The starting design is a 68-residue minibinder that lays two helices against an Rrf2 family transcriptional regulator from Flavisolibacter.

The target sequence: MLFSKSFGYAVRGVLYITLMQDSKQFVQAEEIAVQLSAPRYFMSKILKNLVKAGVLASSKGKTGGFTVNEKTRSLSLSFLAEITDGTDMFNKCVLRLQDCDVNNPCPVHEQMHGLRQRLQALLSSASINDLLHGDKEHFIKSIATAYKPTDFNDRYANRKSHRATNRITNGKR

The starting binder: RRRRRDRREYRRKIREIIMLAYQEEELTMALEAMRRSGNSNGDATRRIRRRIAVLLRLLERVLDSMTD

Computed backbone of the complex, before any changes:
Amino acid sequence: MLFSKSFGYAVRGVLYITLMQDSKQFVQAEEIAVQLSAPRYFMSKILKNLVKAGVLASSKGKTGGFTVNEKTRSLSLSFLAEITDGTDMFNKCVLRLQDCDVNNPCPVHEQMHGLRQRLQALLSSASINDLLHGDKEHFIKSIATAYKPTDFNDRYANRKSHRATNRITNGKR
Amino acid sequence: RRRRRDRREYRRKIREIIMLAYQEEELTMALEAMRRSGNSNGDATRRIRRRIAVLLRLLERVLDSMTD
Repeated sequence: MLFSKSFGYAVRGVLYITLMQDSKQFVQAEEIAVQLSAPRYFMSKILKNLVKAGVLASSKGKTGGFTVNEKTRSLSLSFLAEITDGTDMFNKCVLRLQDCDVNNPCPVHEQMHGLRQRLQALLSSASINDLLHGDKEHFIKSIATAYKPTDFNDRYANRKSHRATNRITNGKR
Repeated sequence: RRRRRDRREYRRKIREIIMLAYQEEELTMALEAMRRSGNSNGDATRRIRRRIAVLLRLLERVLDSMTD
């Protein structure tokens, strides 16, 4: 994995809360976890760490939750990575495969390692605001999609299966 | 120095890199789940590894385009 799970949910969580500012100032951890398909306990832990680090603020009560502050958008993505994983995120082995290590690399091991160094440089120069520019709603939605293992059988074993036709649901209400 | 169009394109490429990295994350998690279930050497595992390699090449091409 190029990014840690914690970093990925931290970025997605901050973006989602920022997107919701037009509708509500505070977003509950439950809503964030549901919308990002994240485990509730895991997401809550990440959000609390982001509050401790000054990336987010929180408020108690039934109208409370998590919100951004004025400095949130200007924070570098590398700062978020430090909060979620410390300084070693880009130096750790990403593939926990039994046969893949420094002495016995799999086909993607070397490619992943080189890309991590380039990504570290990018994350140090990029900010939350850089991710919010443009059509942020489609971006956040695309990074919230979760992989499901059963879908790979359709791509290999079941060549008859039609690719998802764009059947537009006509659920007018 | 940079034009406003170059800044907009830079931000679009950053978002694309992040999206590709999360797609790779999802595939890597699928591989890990397959190893834990004992399905580590099947055709499905090889297909996922090939997909990851493609994603990493696309990500590399986007990164290359940002330094030009």

The binder's first helix makes most of the contacts, running from the target's S125 and D130, past F139 and I143, to its N-terminus. The second lies along the target helix bearing M112, L115, R118 and L122. Every structure and outcome here is a computed prediction, with no laboratory measurement behind it. All mutations are in the binder, each variant built on the working design, meaning the best so far.

## Positions 29 and 35

What does M29->E + R35->E do? The variant scores about level with the start and is set aside. E29 keeps methionine's contact with target K5 and adds a salt bridge, while E35 trades contact with target L97 for a hydrogen bond to the Q98 backbone. Together, these new polar links bring no net gain.

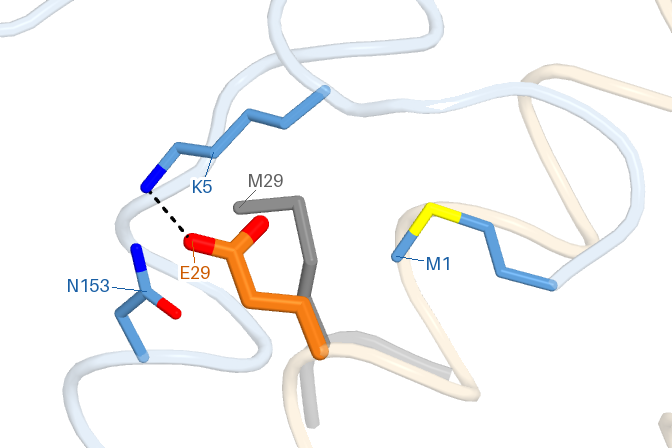
M29->E near target M1, K5 and N153, with the old side chain gray, the new one orange and target residues blue. Only one of the repeated predictions is pictured each time, with dashes for its possible hydrogen bonds; a bond that most other predictions lack is treated as absent in the text.

## Position 60

How does the charge reversal E60->K fare? Predicted affinity holds steady. Lysine touches target L115 as glutamate did, but puts a positive charge near target R118. Any repulsion may be offset by a new backbone hydrogen bond between binder L63 and that arginine.

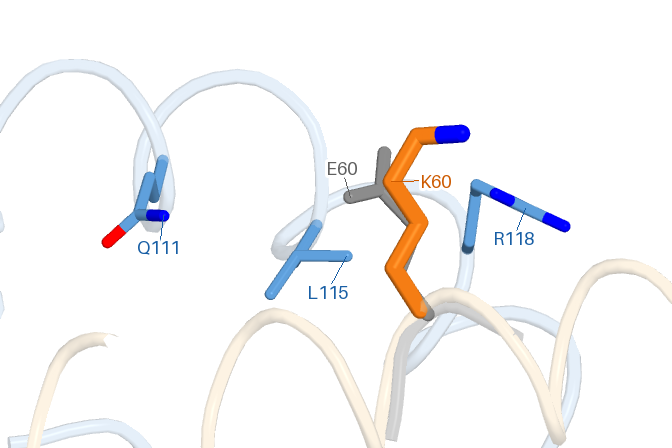
E60->K with target Q111, L115 and R118.

## Position 35

What happens with R35->I? The modelled interaction is about as strong as before. Isoleucine loses arginine's contact with target L97, the binder shifts, and its E26 leaves target Y147. Neither contact seems essential.

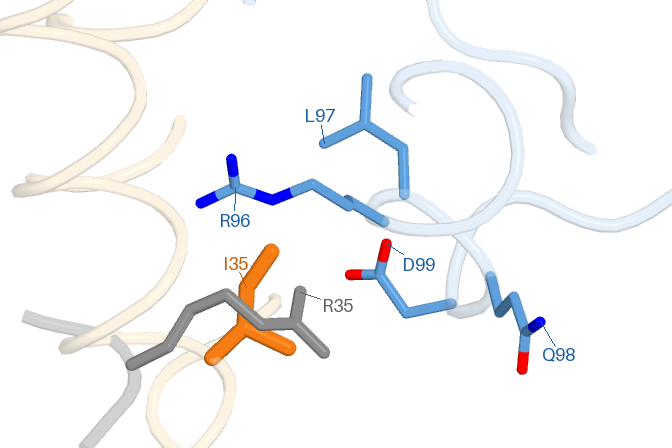
R35->I beside target R96, L97, Q98 and D99.

## Position 24

Does E24->I change things? The score hardly moves. Glutamate touched target M1 and M112 and hydrogen-bonded to the L2 backbone, whereas isoleucine only rests against L2. The binder resettles, gaining some contacts and losing others, which may even out.

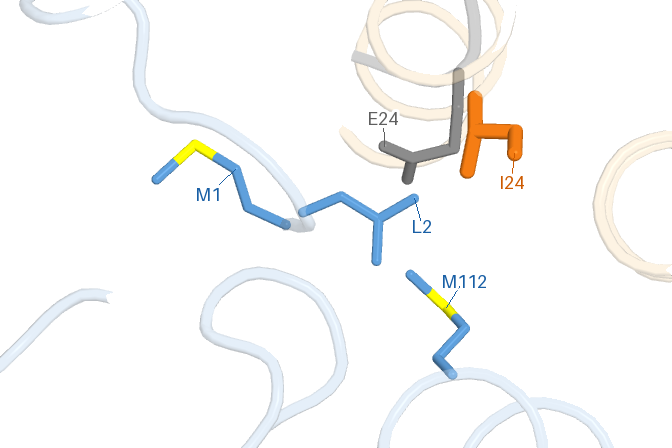
E24->I with target M1, L2 and M112.

## Positions 60 and 63

What comes of E60->D + L63->W? The pair is predicted to impair binding severely. Binder E60 and L63 lay against target L115 and R118 respectively, but the variant cannot be placed reliably, so there are no new contacts to read. Tryptophan may be too bulky, or aspartate, shorter and less suited to helices, may be at fault. The starting design stays.

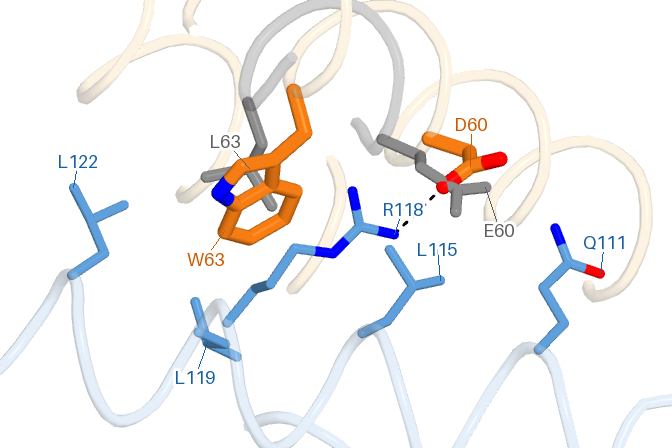
E60->D + L63->W with target Q111, L115, R118, L119 and L122.

## Position 51

What is the effect of R51->F? Predicted binding is essentially unchanged. Arginine had no lasting partner, while phenylalanine reaches target F152, and binder E32 gains a salt bridge to target R96. The contacts don't explain why these additions bring no benefit.

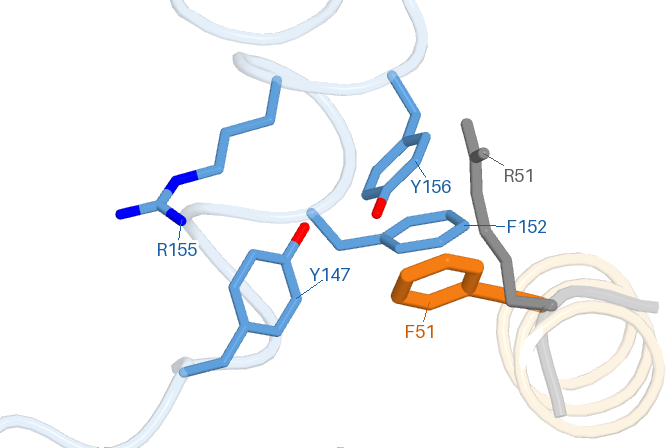
R51->F near target Y147, F152, R155 and Y156.

## Positions 11 and 21

Where does R11->K + A21->M land? It scores alongside the working design. Lysine still touches target D130 but loses the salt bridge and the contact with H133. Methionine meets target F3, as alanine did. The binder also shifts, so the separate effects are hard to untangle.

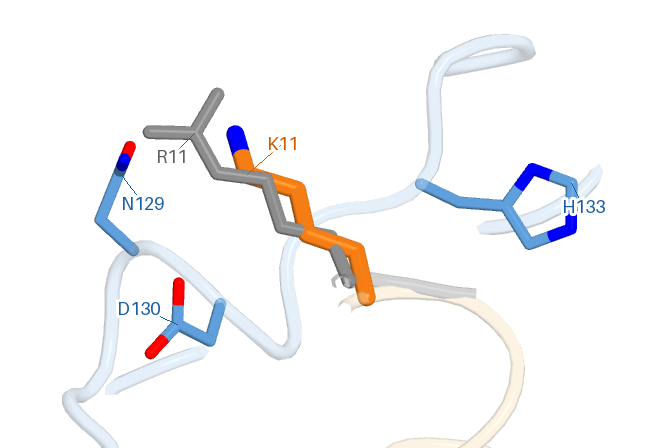
R11->K with target N129, D130 and H133.

## Position 22

What follows from Y22->F? This mutation is predicted to improve binding, and the variant becomes the working design. Tyrosine sat among target F3, G8, R12 and I143, hydrogen-bonding to the G8 backbone. Phenylalanine gives up that bond, keeps F3 and R12, and reaches V11.

Burying a hydroxyl means stripping water from it, and one hydrogen bond may not repay the cost. A plain ring probably suits this largely nonpolar patch better, although contacts also rearrange around binder R11, R15 and I18.

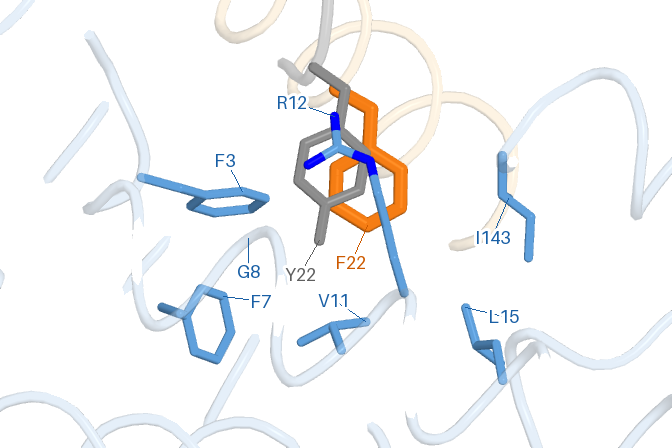
Y22->F among target F3, F7, G8, V11, R12, L15 and I143.

## Positions 30 and 48

Does A30->M + I48->L make a difference? The variant scores about the same as the working design, now carrying F22. Methionine loses alanine's contact with target Y147, and neither residue at position 48 engages the target steadily. Both positions look peripheral.

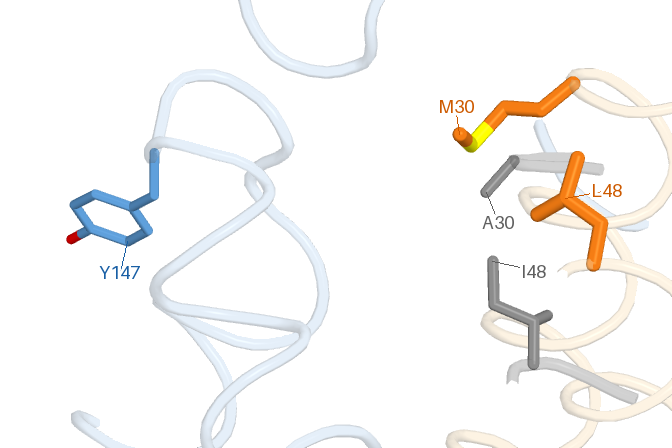
A30->M + I48->L, shown with target Y147.

## Position 22 again

How does F22->W compare? Predicted affinity stays level, so F22 remains. Tryptophan keeps target V11 and R12, loses F3, and picks up G8 and I143. The site evidently has room for a larger aromatic ring but offers no extra reward for it.

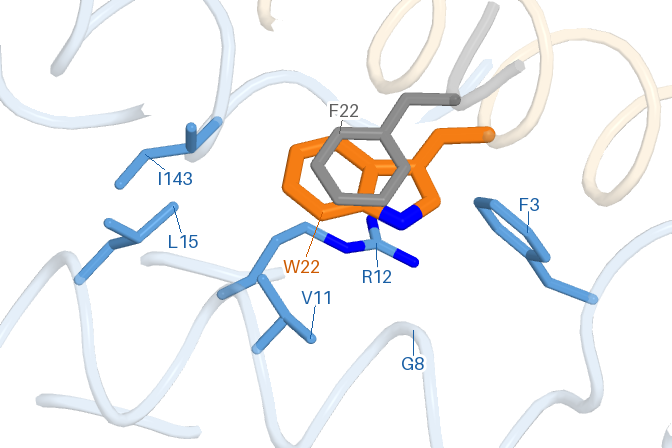
F22->W among target F3, G8, V11, R12, L15 and I143.

## Position 25

What about E25->Q? The modelled interaction gets neither stronger nor weaker. Glutamine keeps the contact with target M1, replaces the salt bridge to R12 with a hydrogen bond, and also bonds to the F3 and S4 backbone. A neutral polar group seems to serve as well as a charge here.

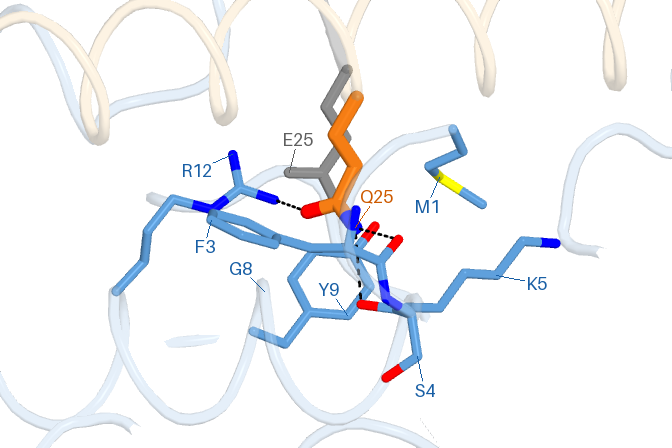
E25->Q with target M1, F3, S4, K5, G8, Y9 and R12.

## Positions 59 and 63

What does L59->Y + L63->Y bring? The pair is predicted to destabilize the complex greatly and is dropped. Binder L59 only grazed target L2, L115 and L119. Y59 presses against L2 and L115 and hydrogen-bonds to the L115 backbone, while Y63 keeps leucine's contact with target R118.

Those contacts don't account for the fall. Both this variant and the one with W63 put an aromatic ring at position 63, hinting at crowding, but neither tests that change alone.

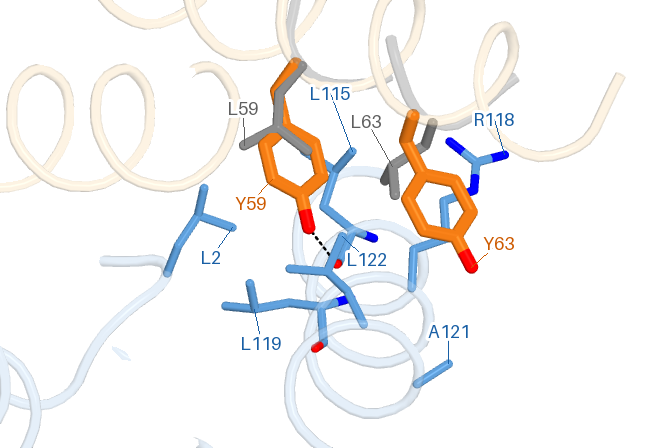
L59->Y + L63->Y with target L2, L115, R118, L119, A121 and L122.

## Positions 29 and 56

How does M29->E + L56->H turn out? Predicted affinity rises, and both mutations join F22 in the working design. E29 again adds a salt bridge to target K5. H56 keeps leucine's contacts with target M112 and L115 but lets go of L2 and Q111. Elsewhere, binder E25 loses its salt bridge to target R12.

M29->E brought no gain when paired with R35->E, which might point to the more polar histidine. However, the partner mutation and the background both differ, so the credit stays with the pair.

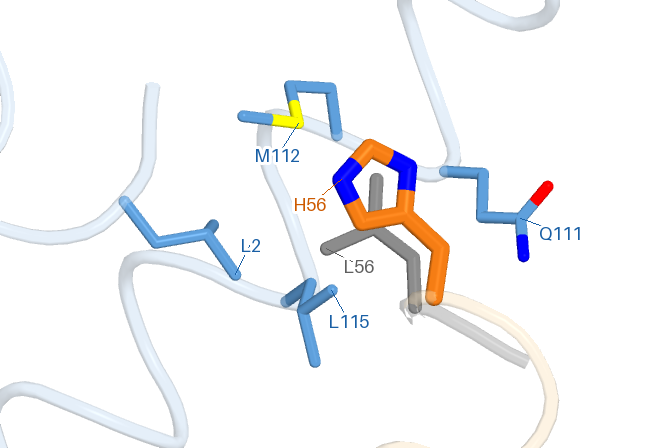
L56->H with target L2, Q111, M112 and L115.

## Positions 15 and 21

What results from R15->K + A21->I? The modelled interaction gets stronger, and both mutations are carried forward. Binder R15 lay against target L131 and H133. Lysine keeps L131, reaches F139 and hydrogen-bonds to the H133 backbone. I21 retains alanine's contact with target F3 and extends to L119, which binder I17 now touches too.

Isoleucine plausibly fills a nonpolar gap, while the slimmer lysine may fit its site more easily. Either or both could be responsible.

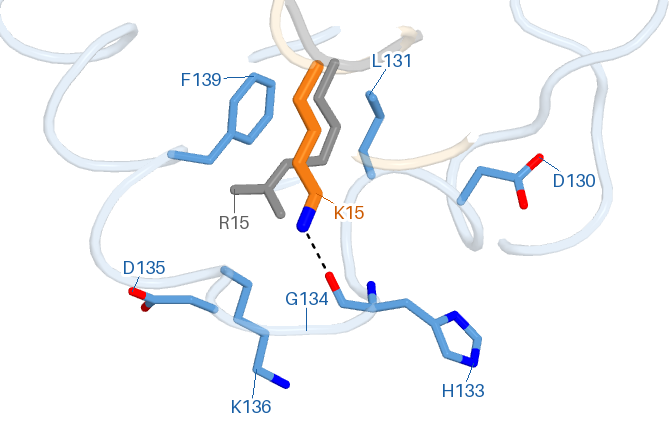
R15->K with target D130, L131, H133, G134, D135, K136 and F139.

## Position 19

And M19->E? It scores on a par with the working design, so methionine stays. Glutamate keeps the contact with target F139 and adds a hydrogen bond to S142, perhaps just enough to offset placing a charge beside an aromatic ring.

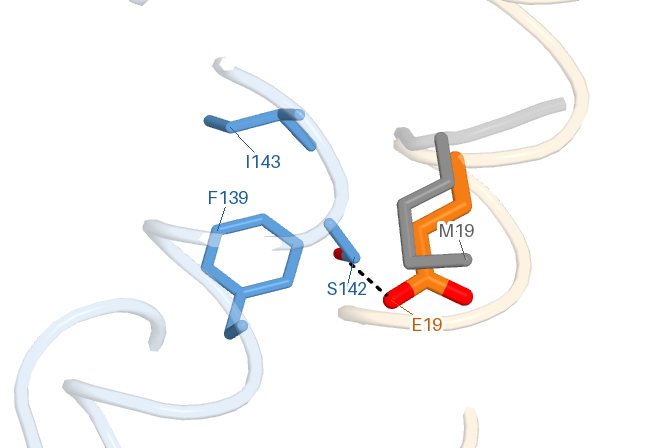
M19->E with target F139, S142 and I143.

## What the target favors

The best design carries R15->K + A21->I + Y22->F + M29->E + L56->H. It scores far above the start, with a confidently predicted interface.

Its sequence: RRRRRDRREYRRKIKEIIMLIFQEEELTEALEAMRRSGNSNGDATRRIRRRIAVLHRLLERVLDSMTD

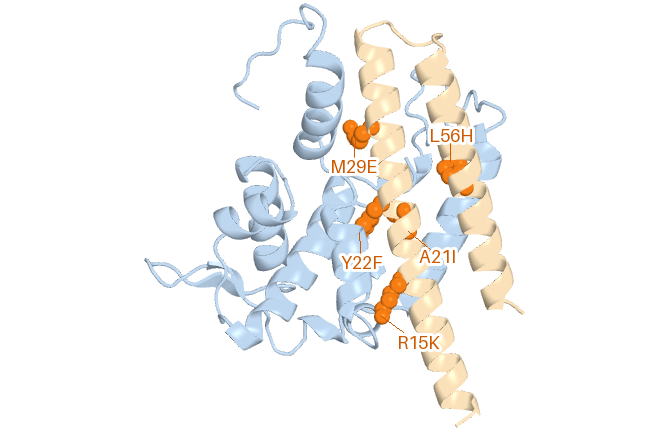
The whole final complex, with the target pale blue, the binder pale orange and side chains that differ from the start as orange spheres.

The predictions favor a nonpolar core on the first helix. Binder I14, I17, I18 and I21 cover a surface formed by target F3, L77, L119, L122, A126 and F139. Position 22, facing target F7, G8, V11, R12 and I143, prefers phenylalanine or tryptophan to tyrosine, and supplies the only gain traceable to a single mutation.

Polar contacts frame that core. Binder Y10, K15 and E24 hydrogen-bond to the target backbone at S125, H133 and L2, while binder R11 and D64 form salt bridges with target D130 and R118. K15 with I21, and E29 with H56, are supported only as pairs, and E29's salt bridge does not persist in the final model. Extra polar links at positions 19, 25 and 35 bring no predicted gain.

On the second helix, the predictions favor H56 against target L2, M112 and L115, and leucines at 59 and 63 along target L115, R118, L119 and L122. The combinations to avoid are D60 with W63 and Y59 with Y63, which suggests keeping large aromatic rings off this stretch.